The starting design is a 116-residue nanobody modelled against rhodanese from Ligilactobacillus salivarius, where it sits across a phenylalanine-rich stretch near the N-terminus and a highly charged helix. All structures and binding effects described here are computed rather than measured.

Target sequence: MFFTNFFSKTPTITTDKLAELLAKKTPITVLDVRTPPEFHTAHLPNVRNYPLVQIDSYSNSKKNRIYLISQSGKRSEEAAKILRNKGYKAINVKGGLDSWTGKLEHDK

Starting nanobody: QLQLVESGGGLVQAGGSLRLSCTASGSPDVMGWFRQGPGKEREFVAYIFLYDGRIYYADSVKGRFTISRDNAKNTLYLQMNSLKSEDTAVYYCAAYVYDSNSPTVWGKGTRVTVSS

The predicted pose of the binder on its target:
């Protein structure tokens, strides 16, 4: 059983920096850890919805950075700590979608 | 500004009980208890996620200690039962606000001494 230190700071990037990475068409992994209804209301283009309640089951390569986004940055910081404890290079998007100024997709 | 005030420490005989309290002046996302025994490093005891109520205990206290919260008083409790001499420590309340520039906030600690 692994202890996750939920009382320490997690590596972050800003929404401005995330926007730069996405604009360069750099192949990056971004997970939106909000609930499916939140995601379908409005979300970043080409981003996977992987809700916080399921994040412990996430499985993929540990070589690439994984950027985690939520509404305010709080749920995604928790998700990042869970993934980092498993050896993933997880990075929280500071301020979340509340700080995002770019385009959003609006699903029905 | 988030501040924490602990109370409830004291001297108790082995097998006895104490309840620690920690009152927060703000709205943290996670709160918990850590302890530092004589000559030891500070260690995790128990914590709770305040937005969904998930609770975790260290193996050494599981079944003996219970964490709970009074939302109206913004107070976290640690009920300590079946106390052992190895539970002797200064107990610290800790809190953290996710996605903030603030560091982890620590209380000043409350001493628990378990005599045999």
């Amino acid at each position: 059983m692994f202890f996750t230190n939920f009382f320490s700071k997690t590596p972050t990037i800003t929404t401005d920096k995330l926007a730069e990475l996405l604009a360069k068409k750099t192949p990056i992994t971004v997970l939106d850890v909000r609930t499916p209804p939140e995601f379908h209301t409005a979300h970043l283009p080409n981003v996977r919805n992987y809700p916080l309640v399921q994040i412990d089951s996430y499985s993929n390569s540990k070589k690439n950075r994984i950027y985690l986004i939520s509404q305010s940055g709080k749920r995604s910081e928790e998700a990042a700590k869970i993934l980092r404890n498993k050896g993933y290079k997880a990075i929280n998007v500071k301020g979340g979608l509340d700080s995002w100024t770019g385009k959003l997709e609006h699903d029905k | 500004q988030l501040q924490l005030v602990e109370s409830g420490g004291g001297l108790v005989q082995a097998g006895g009980s104490l309840r620690l309290s920690c009152t927060a002046s703000g709205s943290p996302d996670v709160m918990g208890w850590f302890r530092q025994g004589p000559g030891k490093e500070r260690e995790f005891v128990a914590y709770i996620f305040l937005y969904d109520g998930r609770i975790y205990y260290a193996d050494s206290v599981k079944g003996r200690f219970t964490i709970s919260r009074d939302n109206a008083k913004n107070t976290l409790y640690l009920q300590m039962n079946s106390l052992k001499s190895e539970d002797t420590a200064v107990y610290y309340c800790a809190a953290y606000v996710y996605d903030s520039n603030s560091p982890t906030v620590w209380g000043k600690g409350t001493r628990v001494t378990v005599s045999s």

Numbering runs sequentially along each chain, with no antibody scheme. Binder residues V30, F34, Y47, A94, Y96 and T104 surround the target's F7. Binder Y98 lies against K74, E77, E78 and K81 of the target's helix, while binder D29 forms a salt bridge with K74. Each trial makes one mutation in the current lead, the best binder design so far.

What is the predicted binding consequence of D52S? Improvement. The aspartate has no steady target contact, whereas serine touches target L52 and hydrogen-bonds to target E78 through both backbone and side chain. Removing a negative charge probably lets this loop settle beside the glutamate, although binder R54 loses its salt bridge there. D52S is carried forward.

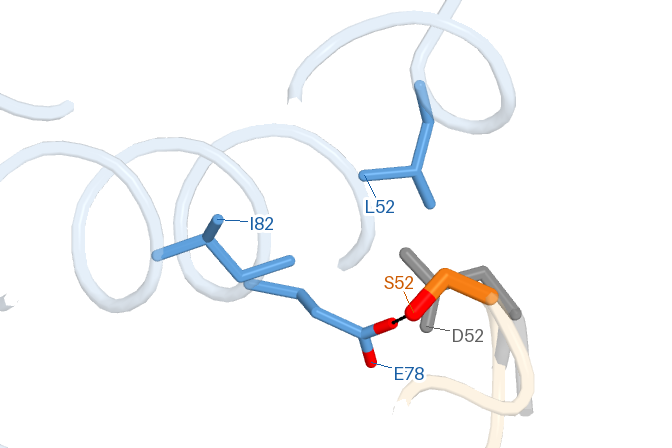
D52S beside target L52, E78 and I82, with the old side chain gray, the new one orange and target residues blue. Each close-up shows one of several predicted models, with close polar atoms joined by dashes; only those that persist from model to model count as bonds in the text.

What would you expect A95S to do to binding strength? Probably nothing. Alanine and serine both just graze target F7, so the added hydroxyl appears to find no useful partner. The current lead stays.

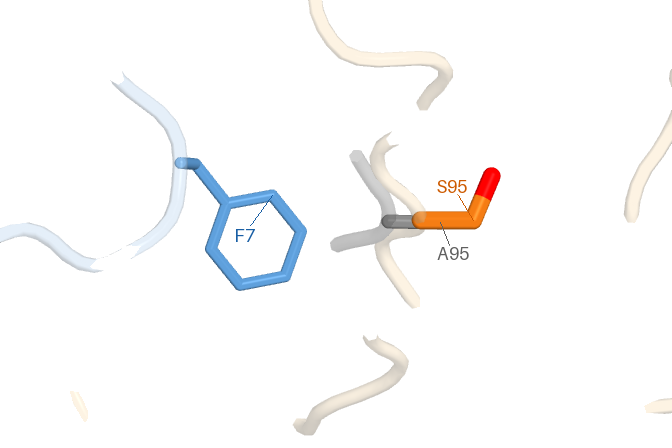
A95S beside target F7.

Is binding predicted to be tighter or looser after Y51R? Much looser. The tyrosine rests against target K74, R75 and E78, with a backbone hydrogen bond to E78. Arginine retains only K74, placing two positive charges together, and binder S52 loses contacts too. Repulsion and lost packing are the likely costs.

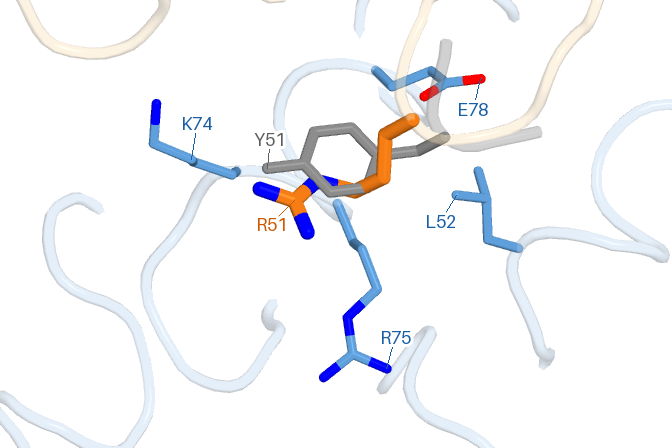
Y51R with target L52, K74, R75 and E78.

Does G32Q gain or lose predicted affinity relative to the current lead? It loses a great deal. The glycine makes no steady target contact, and the variant cannot be placed reliably, so contacts do not explain the result. There may be no room for a side chain near target F7.

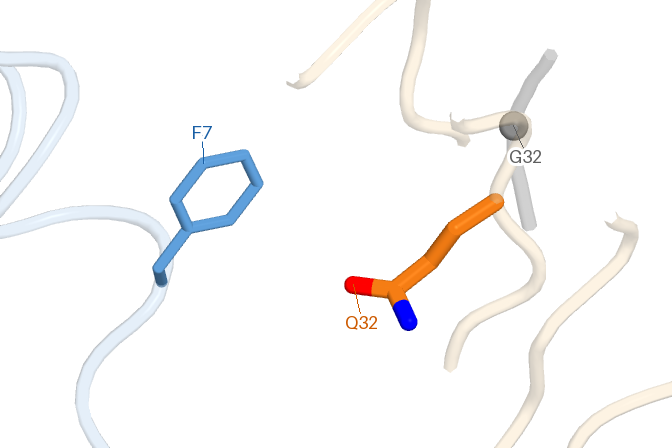
G32Q near target F7.

Going by the predictions, would you regret ordering R54E? Probably, as modelled binding gets far worse. In the current lead, arginine touches target I82 and forms a salt bridge with target D56, despite the target's positive K86 nearby. The variant has no dependable pose, plausibly because glutamate turns attraction to D56 into repulsion.

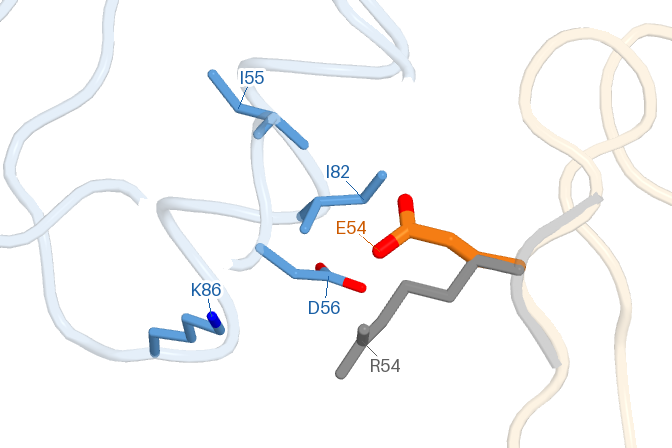
R54E laid onto the earlier pose, with target I55, D56, I82 and K86.

Is Y98P predicted to bind worse than the current lead? Yes, far worse. The tyrosine spans target K74, E77, E78 and K81 and hydrogen-bonds to E78. With proline, no convincing complex emerges. Proline removes the broad aromatic surface and constrains the backbone, and either could be responsible.

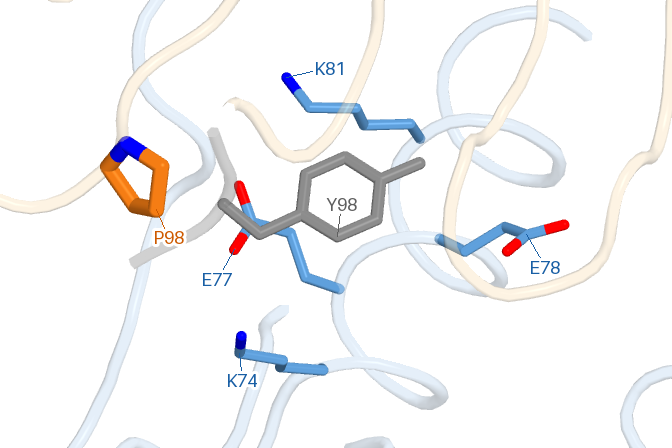
Y98P with target K74, E77, E78 and K81.

Which word sums up the computed effect of Y98F on binding? Improvement. Phenylalanine gives up the hydrogen bond to target E78 but covers the same four helix residues, suggesting that what matters is a ring against their hydrocarbon stems. Nearby contacts also shift: binder D29 gains packing against target K74, while binder S52 loses some of its contacts. Y98F joins D52S in the current lead.

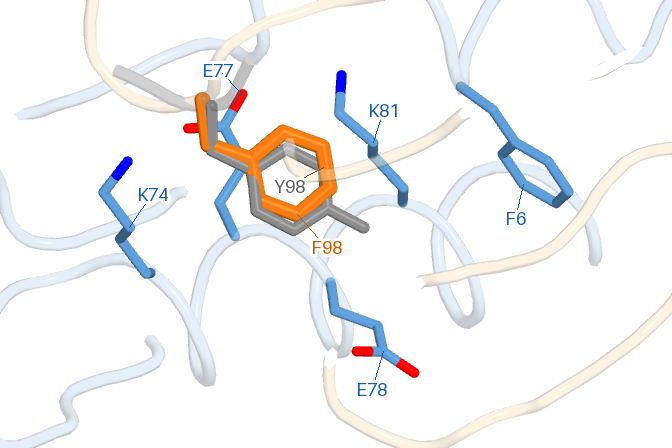
Y98F with target F6, K74, E77, E78 and K81.

What, if anything, should F49Y do to binding strength? It is expected to weaken it greatly. The phenylalanine fits against target F6, E78 and K81, and adding just a hydroxyl leaves the binder's placement uncertain. This spot may be too cramped for a longer, more polar side chain.

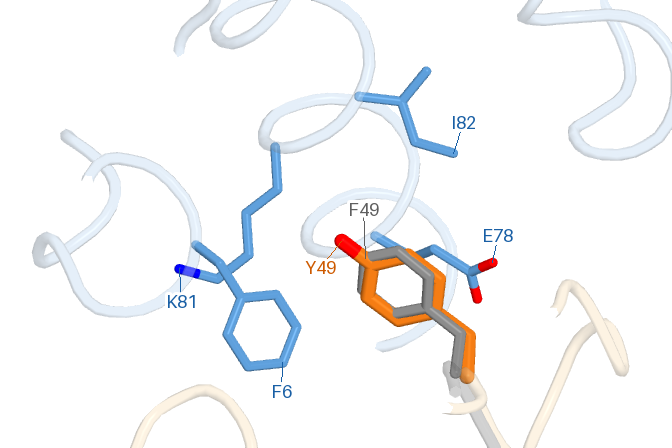
F49Y with target F6, E78, K81 and I82.

Tighter or looser modelled binding after R54Y? Looser. Arginine now forms salt bridges with target D56 and E78 and hydrogen-bonds to the backbone of target L52 and V53. Tyrosine touches target D56 and I82 and bonds to the D56 backbone, but cannot replace the salt bridges. Together with R54E, this suggests a preference for positive over neutral, and neutral over negative.

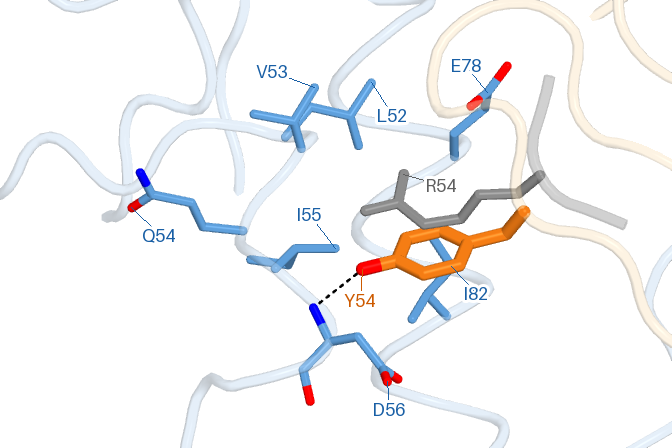
R54Y with target L52, V53, D56, E78 and I82.

Does computed affinity rise or fall with D29Y? It falls sharply. The aspartate lies against target K74 and pairs with its charge, whereas the variant finds no reliable arrangement on the target. Either the lost salt bridge or the added bulk could account for this.

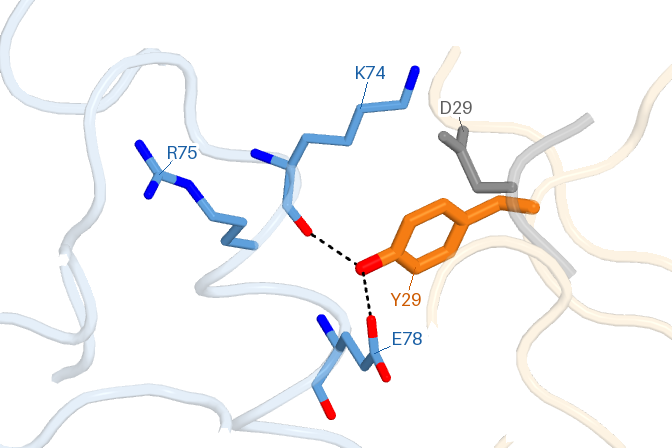
D29Y with target K74, R75 and E78.

Would D29Q be an order to regret? Probably, since predicted binding is far worse. Glutamine is polar and slimmer than tyrosine, yet the pose is again unresolved. Neither replacement can form a salt bridge with target K74, which points to the negative charge as the important feature.

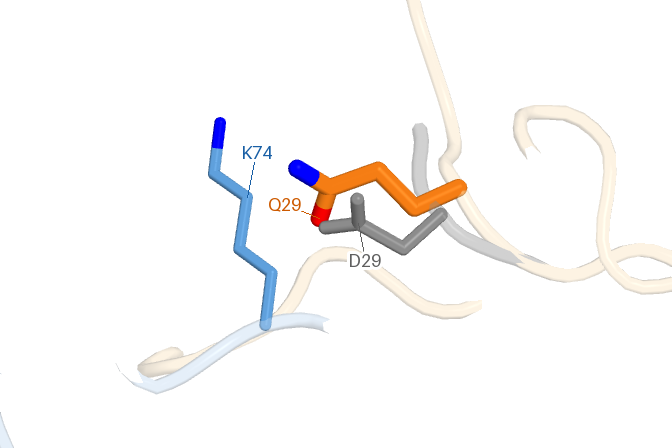
D29Q beside target K74.

Is T104P expected to bind worse than the current lead? No, they are comparable. Threonine touches target F7 and hydrogen-bonds to its backbone, while proline keeps only the packing. That hydrogen bond seems dispensable, but with nothing gained, the current lead keeps T104.

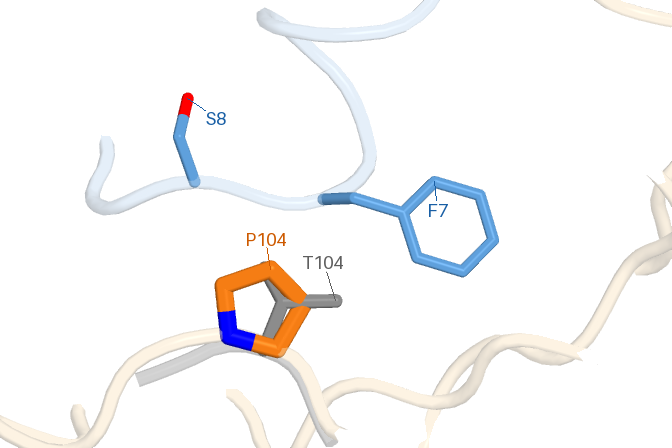
T104P with target F7 and S8.

How does A94F affect predicted binding? Decline, and a steep one. Alanine's methyl group sits directly against target F7, and the variant yields no trustworthy pose. A ring here probably takes up the space that the target's own ring needs.

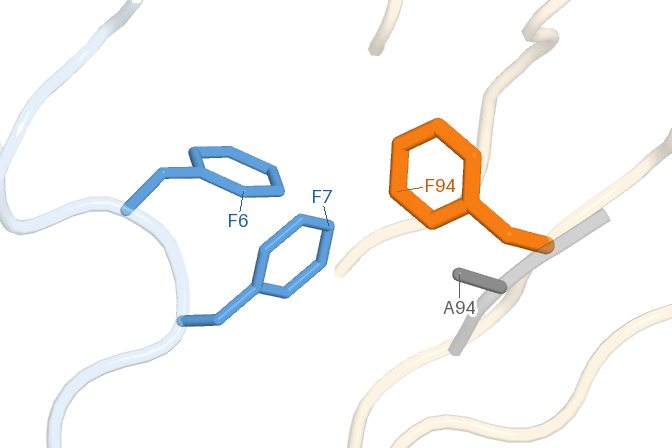
A94F with target F6 and F7.

What would you expect S100W to do to the strength of binding? Probably weaken it severely. Serine only brushes target K9, so there is little contact to lose, yet with tryptophan the complex cannot be modelled with confidence. The contacts leave the cause open, though the loop may not accommodate so large a group.

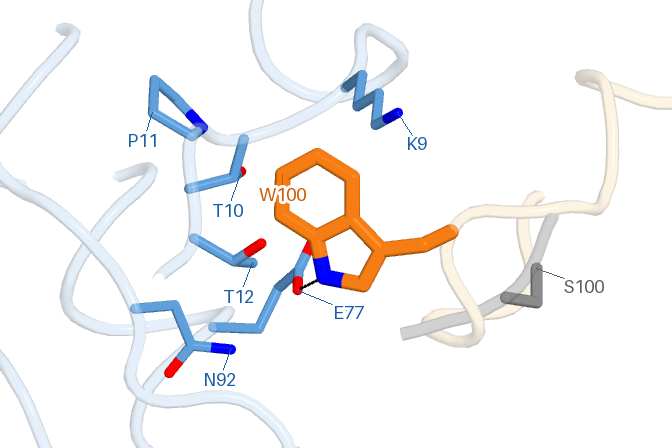
S100W with target K9, T10, P11, T12, E77 and N92.

Does G32R make predicted binding tighter or looser? Far looser. Glycine lies at the very edge of contact with target F7, and arginine, like glutamine before it, leaves no well-defined pose. The shared result suggests a need for glycine's small size or backbone freedom.

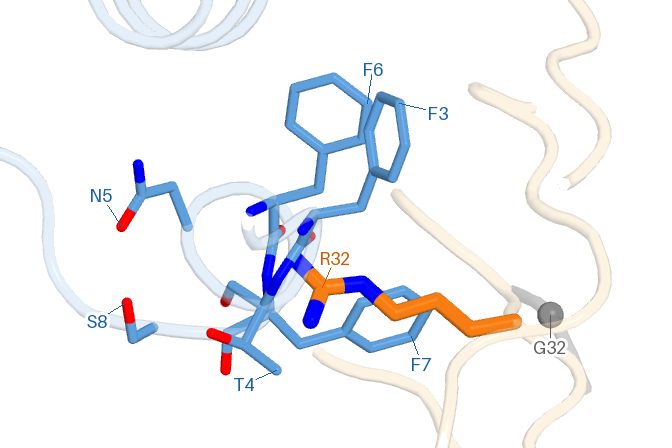
G32R laid onto the earlier pose, with target residues F3 through S8.

Relative to the current lead, does A94Y gain or lose modelled affinity? It loses heavily. Alanine's contact with target F7 gives way to an uncertain placement of the binder. As with phenylalanine, crowding is the likely cause, and a hydroxyl would not relieve it.

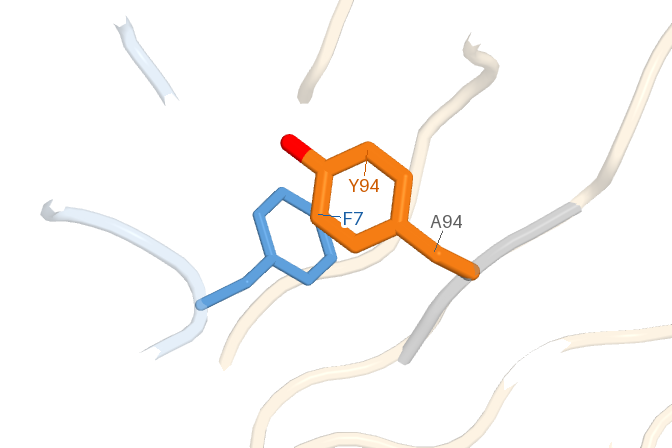
A94Y laid onto the earlier pose, with target F7.

Is Y96W a mutation you would regret ordering? Probably, because computed binding drops a long way. Tyrosine lies against target F7 and S8 and hydrogen-bonds to the backbone of target K9. The variant has no credible pose, perhaps because tryptophan is wider and cannot offer a hydrogen bond from the same place.

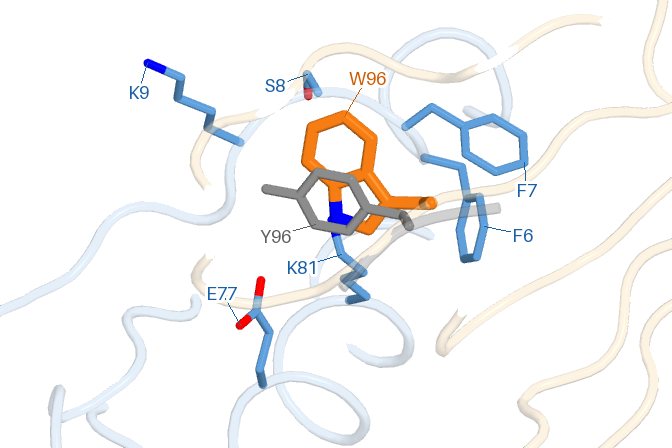
Y96W with target F6, F7, S8, K9, E77 and K81.

Is F49A worse at binding than the current lead, as modelled? No, it is better. Alanine still touches target F6 and E78, giving up K81. Binder Y51 regains contact with target K74 and E78, including a backbone hydrogen bond, although binder R54 loses its salt bridge to E78. A smaller residue may let the loop seat more comfortably on the helix, which also fits the result for F49Y. F49A is kept.

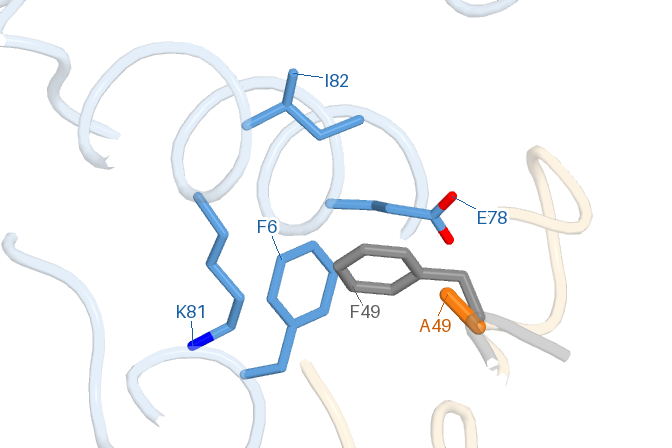
F49A with target F6, E78, K81 and I82.

The best design in the series combines F49A, D52S and Y98F. Its predicted binding is far better than that of the start, and its interface is modelled with moderate confidence.

Final nanobody: QLQLVESGGGLVQAGGSLRLSCTASGSPDVMGWFRQGPGKEREFVAYIALYSGRIYYADSVKGRFTISRDNAKNTLYLQMNSLKSEDTAVYYCAAYVFDSNSPTVWGKGTRVTVSS

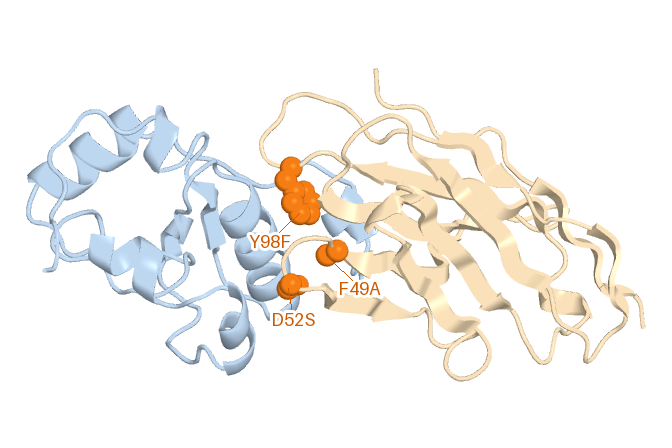
The whole final complex, with the target pale blue, the binder pale orange and the side chains of A49, S52 and F98 as orange spheres.

The predictions favor a binder that makes room for target F7 and lines that space with hydrophobic and aromatic residues: V30, F34, Y47, A94 and Y96. Keep binder G32 and A94 small, and avoid tryptophan at 96 and 100. Binder positions 95 and 104 tolerate serine and proline, respectively, without benefit.

Along the target's charged helix, the predictions favor a plain aromatic ring at binder position 98, tyrosine at 51, a small side chain at 49 and a small, neutral hydrogen-bond donor at 52 facing target E78. They also favor complementary charges, with binder D29 opposite target K74 and binder R54 opposite target D56. Avoid neutralizing either of these binder charges, reversing the one at 54, or placing a positive side chain at 51 beside target K74.